# Swapping side chains on a nanobody against a bacterial ABM domain

The target is a bacterial ABM domain-containing protein.

Target sequence: MIAIFVTFNIKLANLDQFMQASYGDAEGSVGNEPGCFRFDILKDKEVATRVHFYEVYKDQAAVDAHIKYPHYLNWRAEVEDYFENDPQITFMETAEFPIYSSDDLWMQQKHHMVSKIKS

Starting nanobody, numbered sequentially along its chain: QVQLVESGGGSVQAGGSLRLSCAASGSTSKIYIMGWFRQAPGKEREGVAALSTRGGNTYYANSVKGRFTVSLDNAKNTVYLQMNSLKPEDTALYYCAADTKTLYPNLVPEMYDYWGQGTQVTVSA

A model of the two together, with the target as the first chain:
């Protein structure tokens, strides 16, 4: 799987709007994208206006699909002016563990998350 | 408005190398992603390589991975495609494109707002 970690530094005046828009993107991604297995919104413990995303996708085709969805495009258009500086993005692949597959764990978590979103 | 101008295309024998350039001008501050696409006669346009202008993250099509390298000169607003170990199937019209809508390097042509005119690459056996 592909994991993406993004760090945003957000203008103080726009932090609440950034968080609300980002909740919509996260719910849409996990709920409506078969290939999005995780989308965590994380607050930095030291810098109040710093927010991180931890996203997990099946493969690159799933990442390419994500950027076509209305929930992403709406988020991207809204948050354009909220950035204090350019987001920092790190791309990663899941490592194989000798005892179990990380991919199986992410698939199990996705089923649980989709159930909560649709309830 | 963004203008993109490709150069560096030409004819080469299989196993050879070429370096394509794409000079960007105009309102370039909103360009987060630069991409290279290609179209062979009678085929659909396909993504080749993409690069983030912020931090240099790259993405390559599997067919070119390990042979092609995309790079950026921020001072010149110029993106390059170094093509090594060229094969006849690399023969195509190569386009430079700019994406102002997304944050991730991608090979999705619909995300690219601006396109160059293309430069021809021909690889003979």
């Amino acid at each position: 799987m592909i994991a993406i970690f993004v760090t945003f530094n957000i203008k103080l005046a726009n932090l609440d709007q950034f968080m609300q828009a980002s909740y919509g993107d996260a719910e849409g991604s996990v709920g409506n994208e078969p290939g999005c297995f995780r989308f965590d919104i994380l607050k930095d413990k030291e810098v109040a206006t710093r927010v991180h995303f931890y996203e997990v996708y099946k493969d690159q085709a799933a990442v390419d699909a994500h950027i076509k969805y209305p929930h992403y495009l709406n988020w991207r258009a809204e948050v354009e002016d909220y950035f204090e500086n350019d987001p920092q993005i790190t791309f990663m692949e899941t490592a194989e563990f000798p005892i179990y597959s990380s991919d199986d764990l992410w698939m199990q978590q996705k089923h649980h998350m989709v159930s909560k979103i649709k309830s | 408005q963004v203008q993109l101008v490709e150069s560096g295309g030409g004819s080469v024998q299989a196993g050879g190398s070429l370096r394509l350039s794409c000079a960007a001008s105009g309102s370039t501050s909103k360009i987060y992603i630069m991409g290279w696409f290609r179209q062979a006669p009678g085929k659909e346009r396909e993504g080749v390589a993409a690069l983030s202008t912020r931090g240099g993250n790259t993405y390559y099509a599997n067919s070119v991975k390990g042979r092609f390298t995309v790079s950026l000169d921020n001072a010149k607003n110029t993106v390059y495609l170094q093509m090594n170990s060229l094969k006849p199937e690399d023969t195509a019209l190569y386009y430079c494109a700019a994406d102002t809508k997304t944050l991730y390097p991608n090979l999705v042509p619909e995300m690219y707002d601006y396109w160059g005119q293309g430069t021809q690459v021909t690889v003979s056996a």

Every structure and change in binding described here is a computed prediction, and none has been measured.

## The middle of CDR3 and its CDR2 neighbours

Does the nanobody hold the target more firmly with valine in place of its Leu103?

Prediction: No, far less firmly than the starting design. Leu103 rests against the target's Trp75 and Arg76, while its backbone hydrogen-bonds to target Tyr72. With valine, the complex cannot be modelled reliably. Valine is shorter and branches next to the backbone, so it may fail to reach the helix surface that leucine covers. Leucine stays.

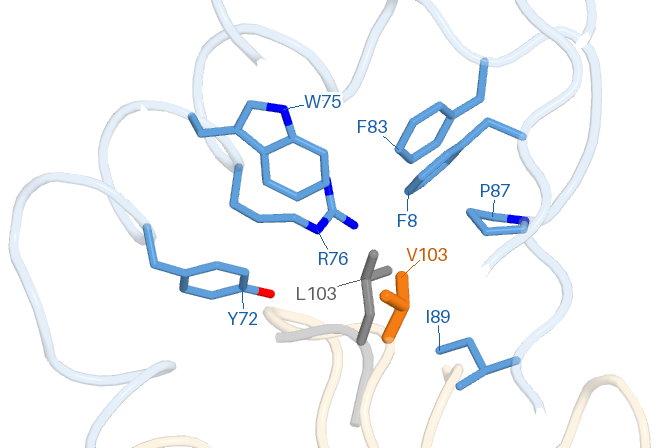
Valine in place of Leu103 near target Tyr72, Trp75 and Arg76, with the old side chain gray, the new one orange and target residues blue. The close-ups each come from a single predicted structure, whose polar contacts are dashed; the description keeps to bonds found in a majority of the models.

Do leucine in place of Tyr59 and arginine in place of Asn106 sacrifice binding strength?

Prediction: Yes, a great deal of it. The original tyrosine touches the target's Gln60 and the asparagine its Ile67, but this candidate has no dependable bound arrangement. A long, charged arginine may sit poorly against isoleucine, although either swap could be responsible. Both are dropped.

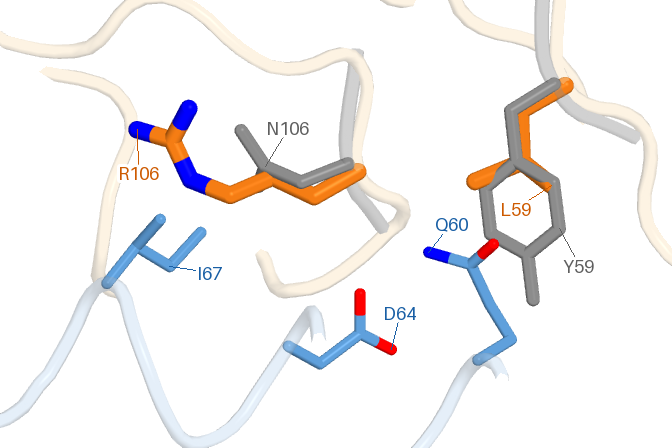
Leucine in place of Tyr59 and arginine in place of Asn106, with target Gln60, Asp64 and Ile67.

Does binding improve with alanine in place of Thr102 and asparagine in place of Leu107?

Prediction: No, it stays about the same. Alanine keeps threonine's contact with target Ile67 but loses the one with Tyr72. The new asparagine makes a backbone hydrogen bond to target Asp64, where leucine had no lasting contact. The nanobody's Asn57 and Lys101 also gain hydrogen bonds, to target Ile89 and Tyr72 respectively. The gains and the loss may cancel, and neither swap is kept.

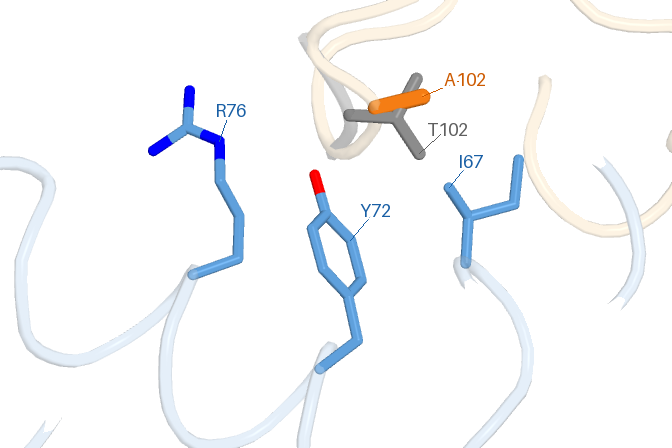
Alanine in place of Thr102, with target Ile67, Tyr72 and Arg76.

Is the target held more firmly with lysine in place of the nanobody's Asn57?

Prediction: No, less firmly. Asparagine lies against the target's Phe91, whereas lysine only grazes its Ile89. CDR3 picks up some contacts, but Thr102 loses its packing against target Tyr72, Leu103 its hydrogen bond to that residue, and Tyr104 its contact with target Ile4. A long, charged side chain beside this strand seems to disturb the wider fit, and the swap is discarded.

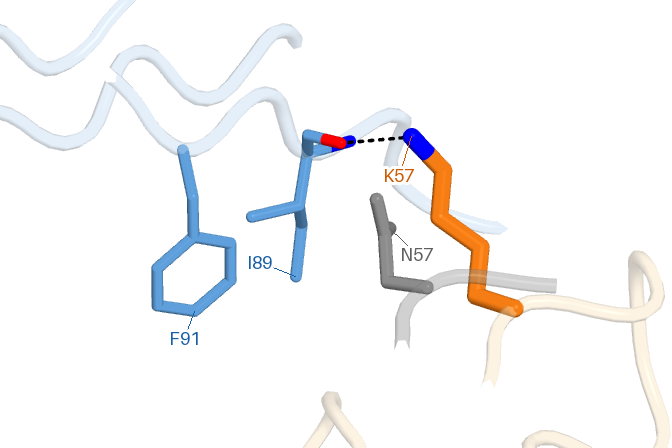
Lysine in place of Asn57, with target Ile89 and Phe91.

Does proline in place of Asn106 cost binding strength?

Prediction: Yes, the cost is large. Asn106 normally leans on the target's Ile67, and with proline the nanobody's placement becomes uncertain. Proline restricts the backbone and removes its amide hydrogen. Together with the earlier arginine candidate, this hints that the loop's shape depends on a compact, adaptable residue here. Asparagine remains.

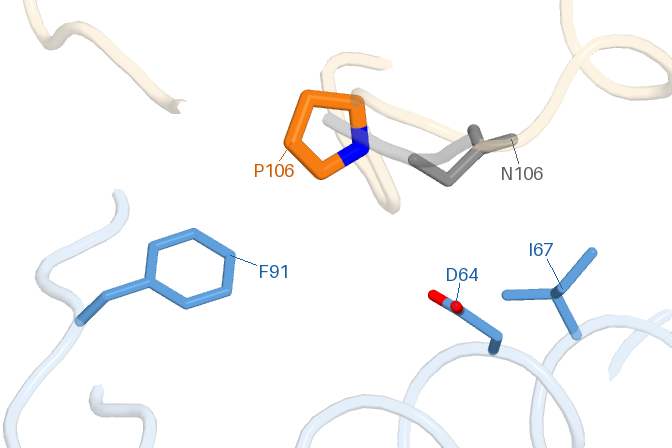
Proline in place of Asn106, with target Asp64, Ile67 and Phe91.

Does alanine in place of Asn57 make the nanobody bind better?

Prediction: No, binding is about level. Alanine still touches the target's Phe91, and the nanobody's Met111 adds a contact with target Lys68. The amide of asparagine therefore looks dispensable, suggesting that lysine's trouble comes from its length or charge. The starting sequence is still the best design so far.

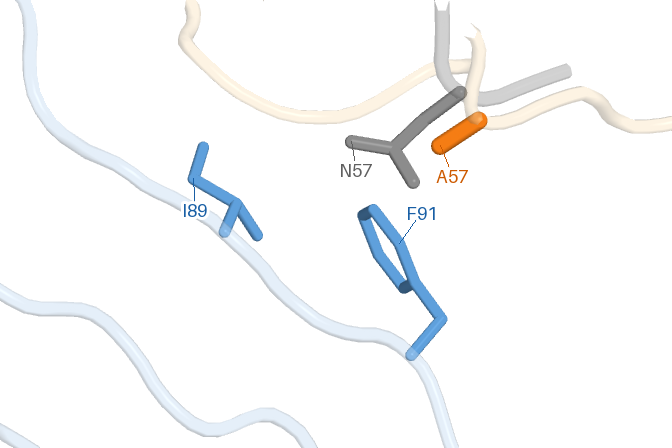
Alanine in place of Asn57, with target Ile89 and Phe91.

## Around the target's Asp86 and along CDR3

Do arginine in place of Tyr32 and arginine in place of Tyr104 give the nanobody a firmer hold?

Prediction: No, a far weaker one. In CDR1, Tyr32 hydrogen-bonds to the target's Asp86 and rests on its Pro87. In CDR3, Tyr104 nestles among target Ile4, Ile89 and Phe91 and hydrogen-bonds to target Glu55. Although each arginine has a potential acidic partner, no credible complex emerges. Charge probably cannot replace the packing of an aromatic ring, though the two swaps cannot be judged separately. Both tyrosines stay.

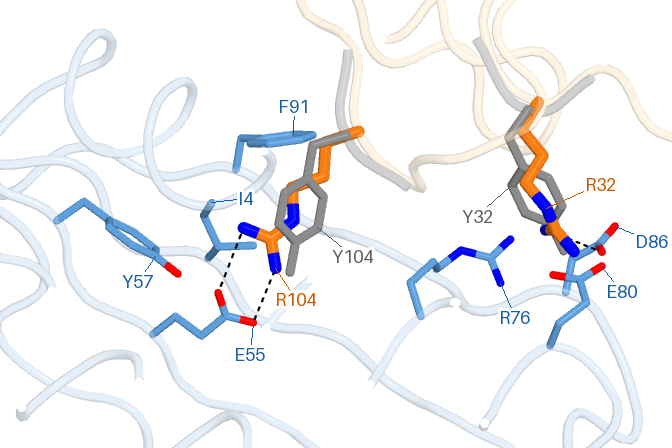
Arginine in place of both Tyr32 and Tyr104, with target Ile4, Glu55, Asp86 and Phe91.

Is binding strength lost with tyrosine in place of Lys101?

Prediction: Yes, much of it. Lys101 only brushes the target's Tyr72 and Arg76, yet with tyrosine the nanobody has no well-defined position on the target. Such light contacts do not explain so large an effect. The swap is set aside.

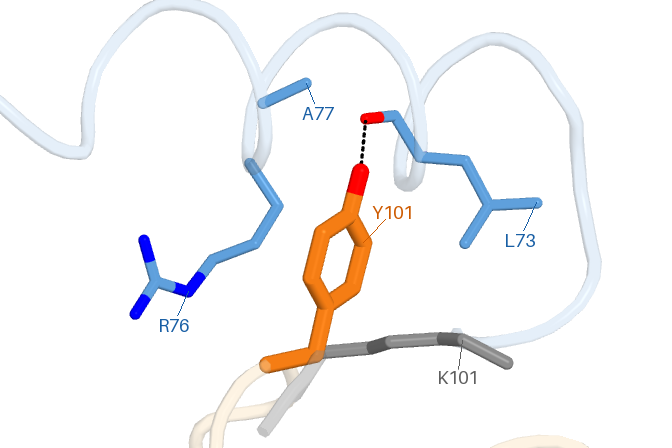
Tyrosine in place of Lys101, with target Leu73, Arg76 and Ala77.

Does proline in place of Lys101 improve binding?

Prediction: No, it binds worse than the best design so far. Lysine's glancing contacts again give way to an uncertain complex. Since both a bulky aromatic and a rigid proline fare poorly, lysine's flexibility may help CDR3 settle against the target. Lysine is retained.

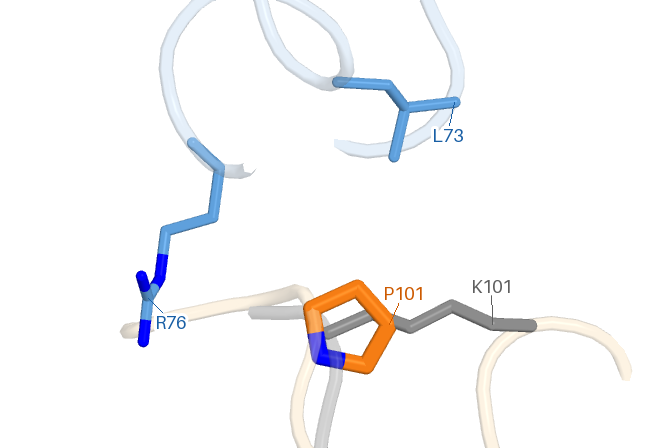
Proline in place of Lys101, with target Leu73 and Arg76.

Does lysine in place of the nanobody's Arg54 leave the target bound more firmly?

Prediction: Yes, more firmly. At this CDR2 position, both side chains lie against the target's Asp86 and form a salt bridge with it. Lysine's smaller charged tip may fit this target loop more comfortably, but the contacts alone do not show why. The candidate becomes the best design so far, and Lys54 carries forward.

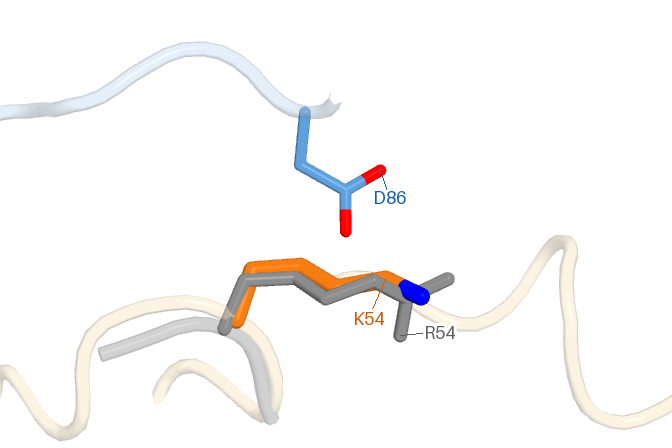
Lysine in place of Arg54, with target Asp86.

Does arginine in place of Thr102 sacrifice binding strength?

Prediction: Yes, heavily. Threonine fits against the target's Ile67 and Tyr72, while the arginine candidate cannot be placed with any certainty. Alanine is tolerated here as part of a pair, so a plausible reading is that the site has room only for small side chains. Threonine stays.

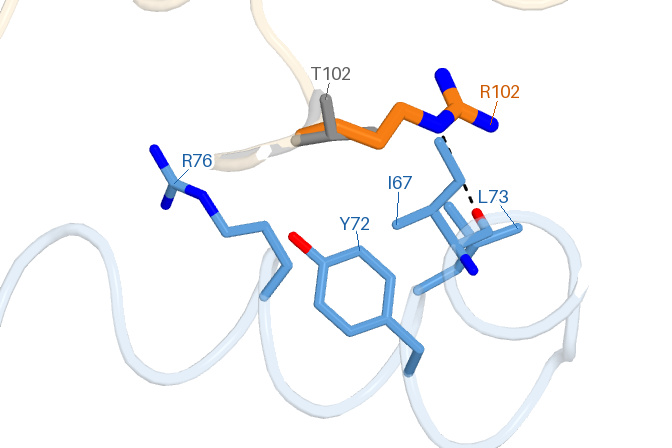
Arginine in place of Thr102, with target Ile67, Tyr72, Leu73 and Arg76.

Does the nanobody bind better with phenylalanine in place of Tyr32 and isoleucine in place of Thr102?

Prediction: No, it binds far worse. Phenylalanine touches the target's Asp86 and Pro87 but lacks the hydroxyl for tyrosine's hydrogen bond. Isoleucine keeps contact with target Ile67 and loses Tyr72. New contacts elsewhere, with target Val63, Asp64 and Arg76, do not compensate. The missing hydrogen bond, the added bulk of isoleucine or both could be at fault, and neither swap is kept.

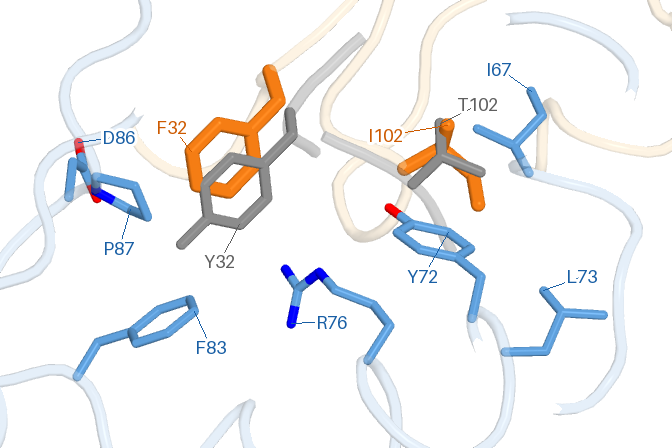
Phenylalanine in place of Tyr32 and isoleucine in place of Thr102, with target Ile67, Tyr72, Asp86 and Pro87.

## The target's helices and the pocket beside them

Is the hold on the target firmer with serine in place of the nanobody's Val108?

Prediction: Yes, it is firmer. Valine presses a nonpolar side chain against two charged target residues, Asp64 and Lys68. Serine instead hydrogen-bonds to that lysine, which probably suits this polar stretch of helix better. The nanobody's Tyr59 now touches and hydrogen-bonds to target Asp64, and its Tyr104 reaches target Ile67. Ser108 joins Lys54 in the best design so far.

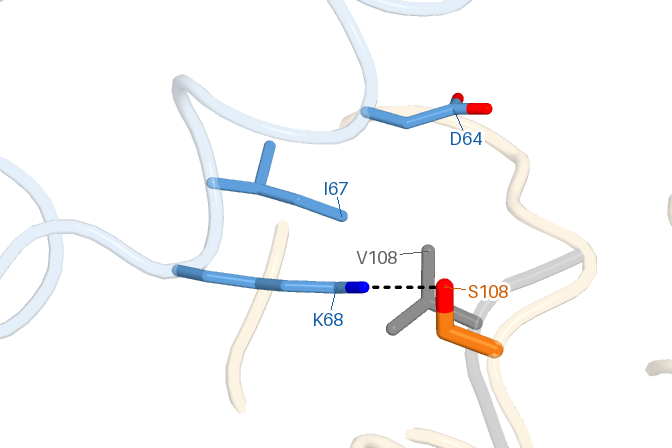
Serine in place of Val108, with target Asp64, Ile67 and Lys68.

Does phenylalanine in place of Tyr104 give up binding strength?

Prediction: No, strength is roughly preserved. The hydrogen bond to the target's Glu55 disappears, but the ring stays among target Ile4, His66, Ile67, Ile89 and Phe91, trading Val6 for Val63. The nanobody's Lys30 also gains a salt bridge to target Glu80. The ring appears to matter more than its hydroxyl, though the new bridge may mask a loss. With no clear gain, tyrosine stays.

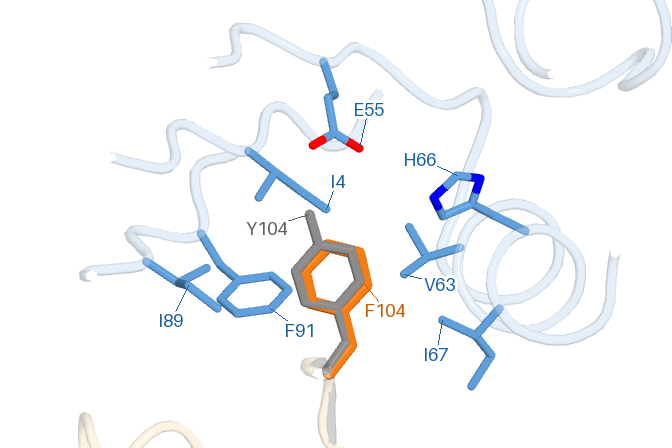
Phenylalanine in place of Tyr104, with target Ile4, Glu55, Val63, His66, Ile67, Ile89 and Phe91.

Do arginine in place of Thr100 and leucine in place of Met111 improve binding?

Prediction: Yes, binding goes up. Threonine scarcely reaches the target's Arg76, whereas arginine forms a salt bridge with target Glu80, despite coming close to the positive charge of Arg76. Leucine keeps methionine's contact with target Ile67 and adds Lys68. The nanobody's Tyr32 also gains packing against target Arg76 and Asp86, and its Asn57 hydrogen-bonds to the backbone of target Ile89. Charge pairing and closer packing may both help, but neither swap is tested alone. Both are kept.

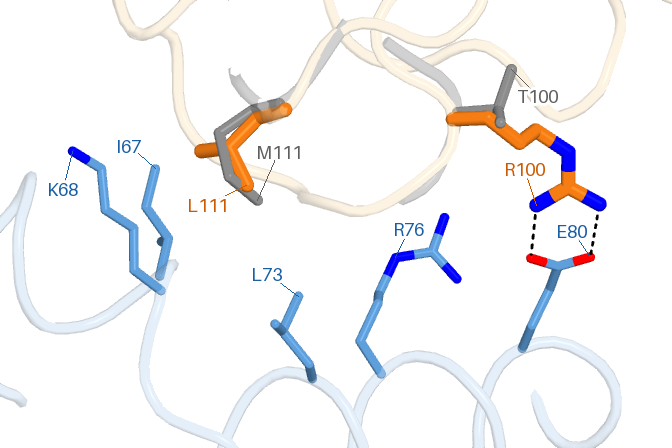
Arginine in place of Thr100 and leucine in place of Met111, with target Ile67, Lys68, Arg76 and Glu80.

## The whole interface

The best design overall carries Lys54, Arg100, Ser108 and Leu111. It is predicted to bind far better than the starting nanobody, and its interface is modelled with confidence.

Final sequence: QVQLVESGGGSVQAGGSLRLSCAASGSTSKIYIMGWFRQAPGKEREGVAALSTKGGNTYYANSVKGRFTVSLDNAKNTVYLQMNSLKPEDTALYYCAADRKTLYPNLSPELYDYWGQGTQVTVSA

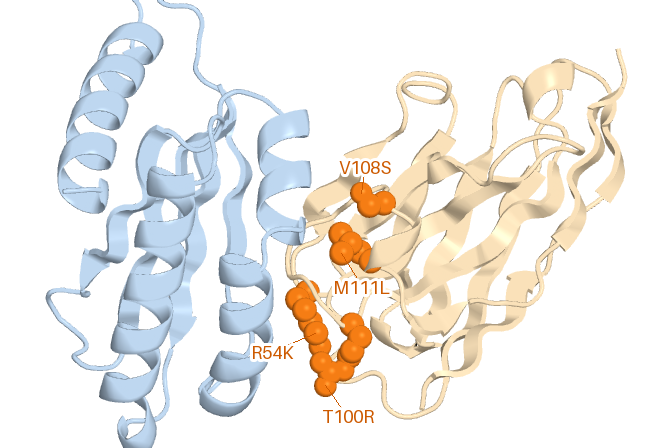
The whole final complex, with the target pale blue, the nanobody pale orange and the side chains that differ from the start as orange spheres.

The predictions favor a CDR3 with a hydrophobic centre. That means leucine at nanobody position 103, against the target's Trp75 and Arg76, and tyrosine or phenylalanine at 104, in the pocket lined by target Ile4, Ile67, Ile89 and Phe91. Nearby, they favor keeping the nanobody's Lys101 and Asn106, with small side chains at 57 and 102.

Around that centre, the predictions favor matching the target's polar residues: tyrosine at nanobody position 32 and lysine at 54 for target Asp86, and serine at 108 for target Lys68. Arginine at 100, facing target Glu80, and leucine at 111, against target Ile67 and Lys68, are supported as a pair.

On the nanobody, the predictions argue against valine at 103, long positive side chains at 57 or 102, tyrosine at 101, and proline at 101 or 106. The evidence against replacing Tyr32 or Tyr59, or putting arginine at 104 or 106, is less direct because it comes only from paired swaps.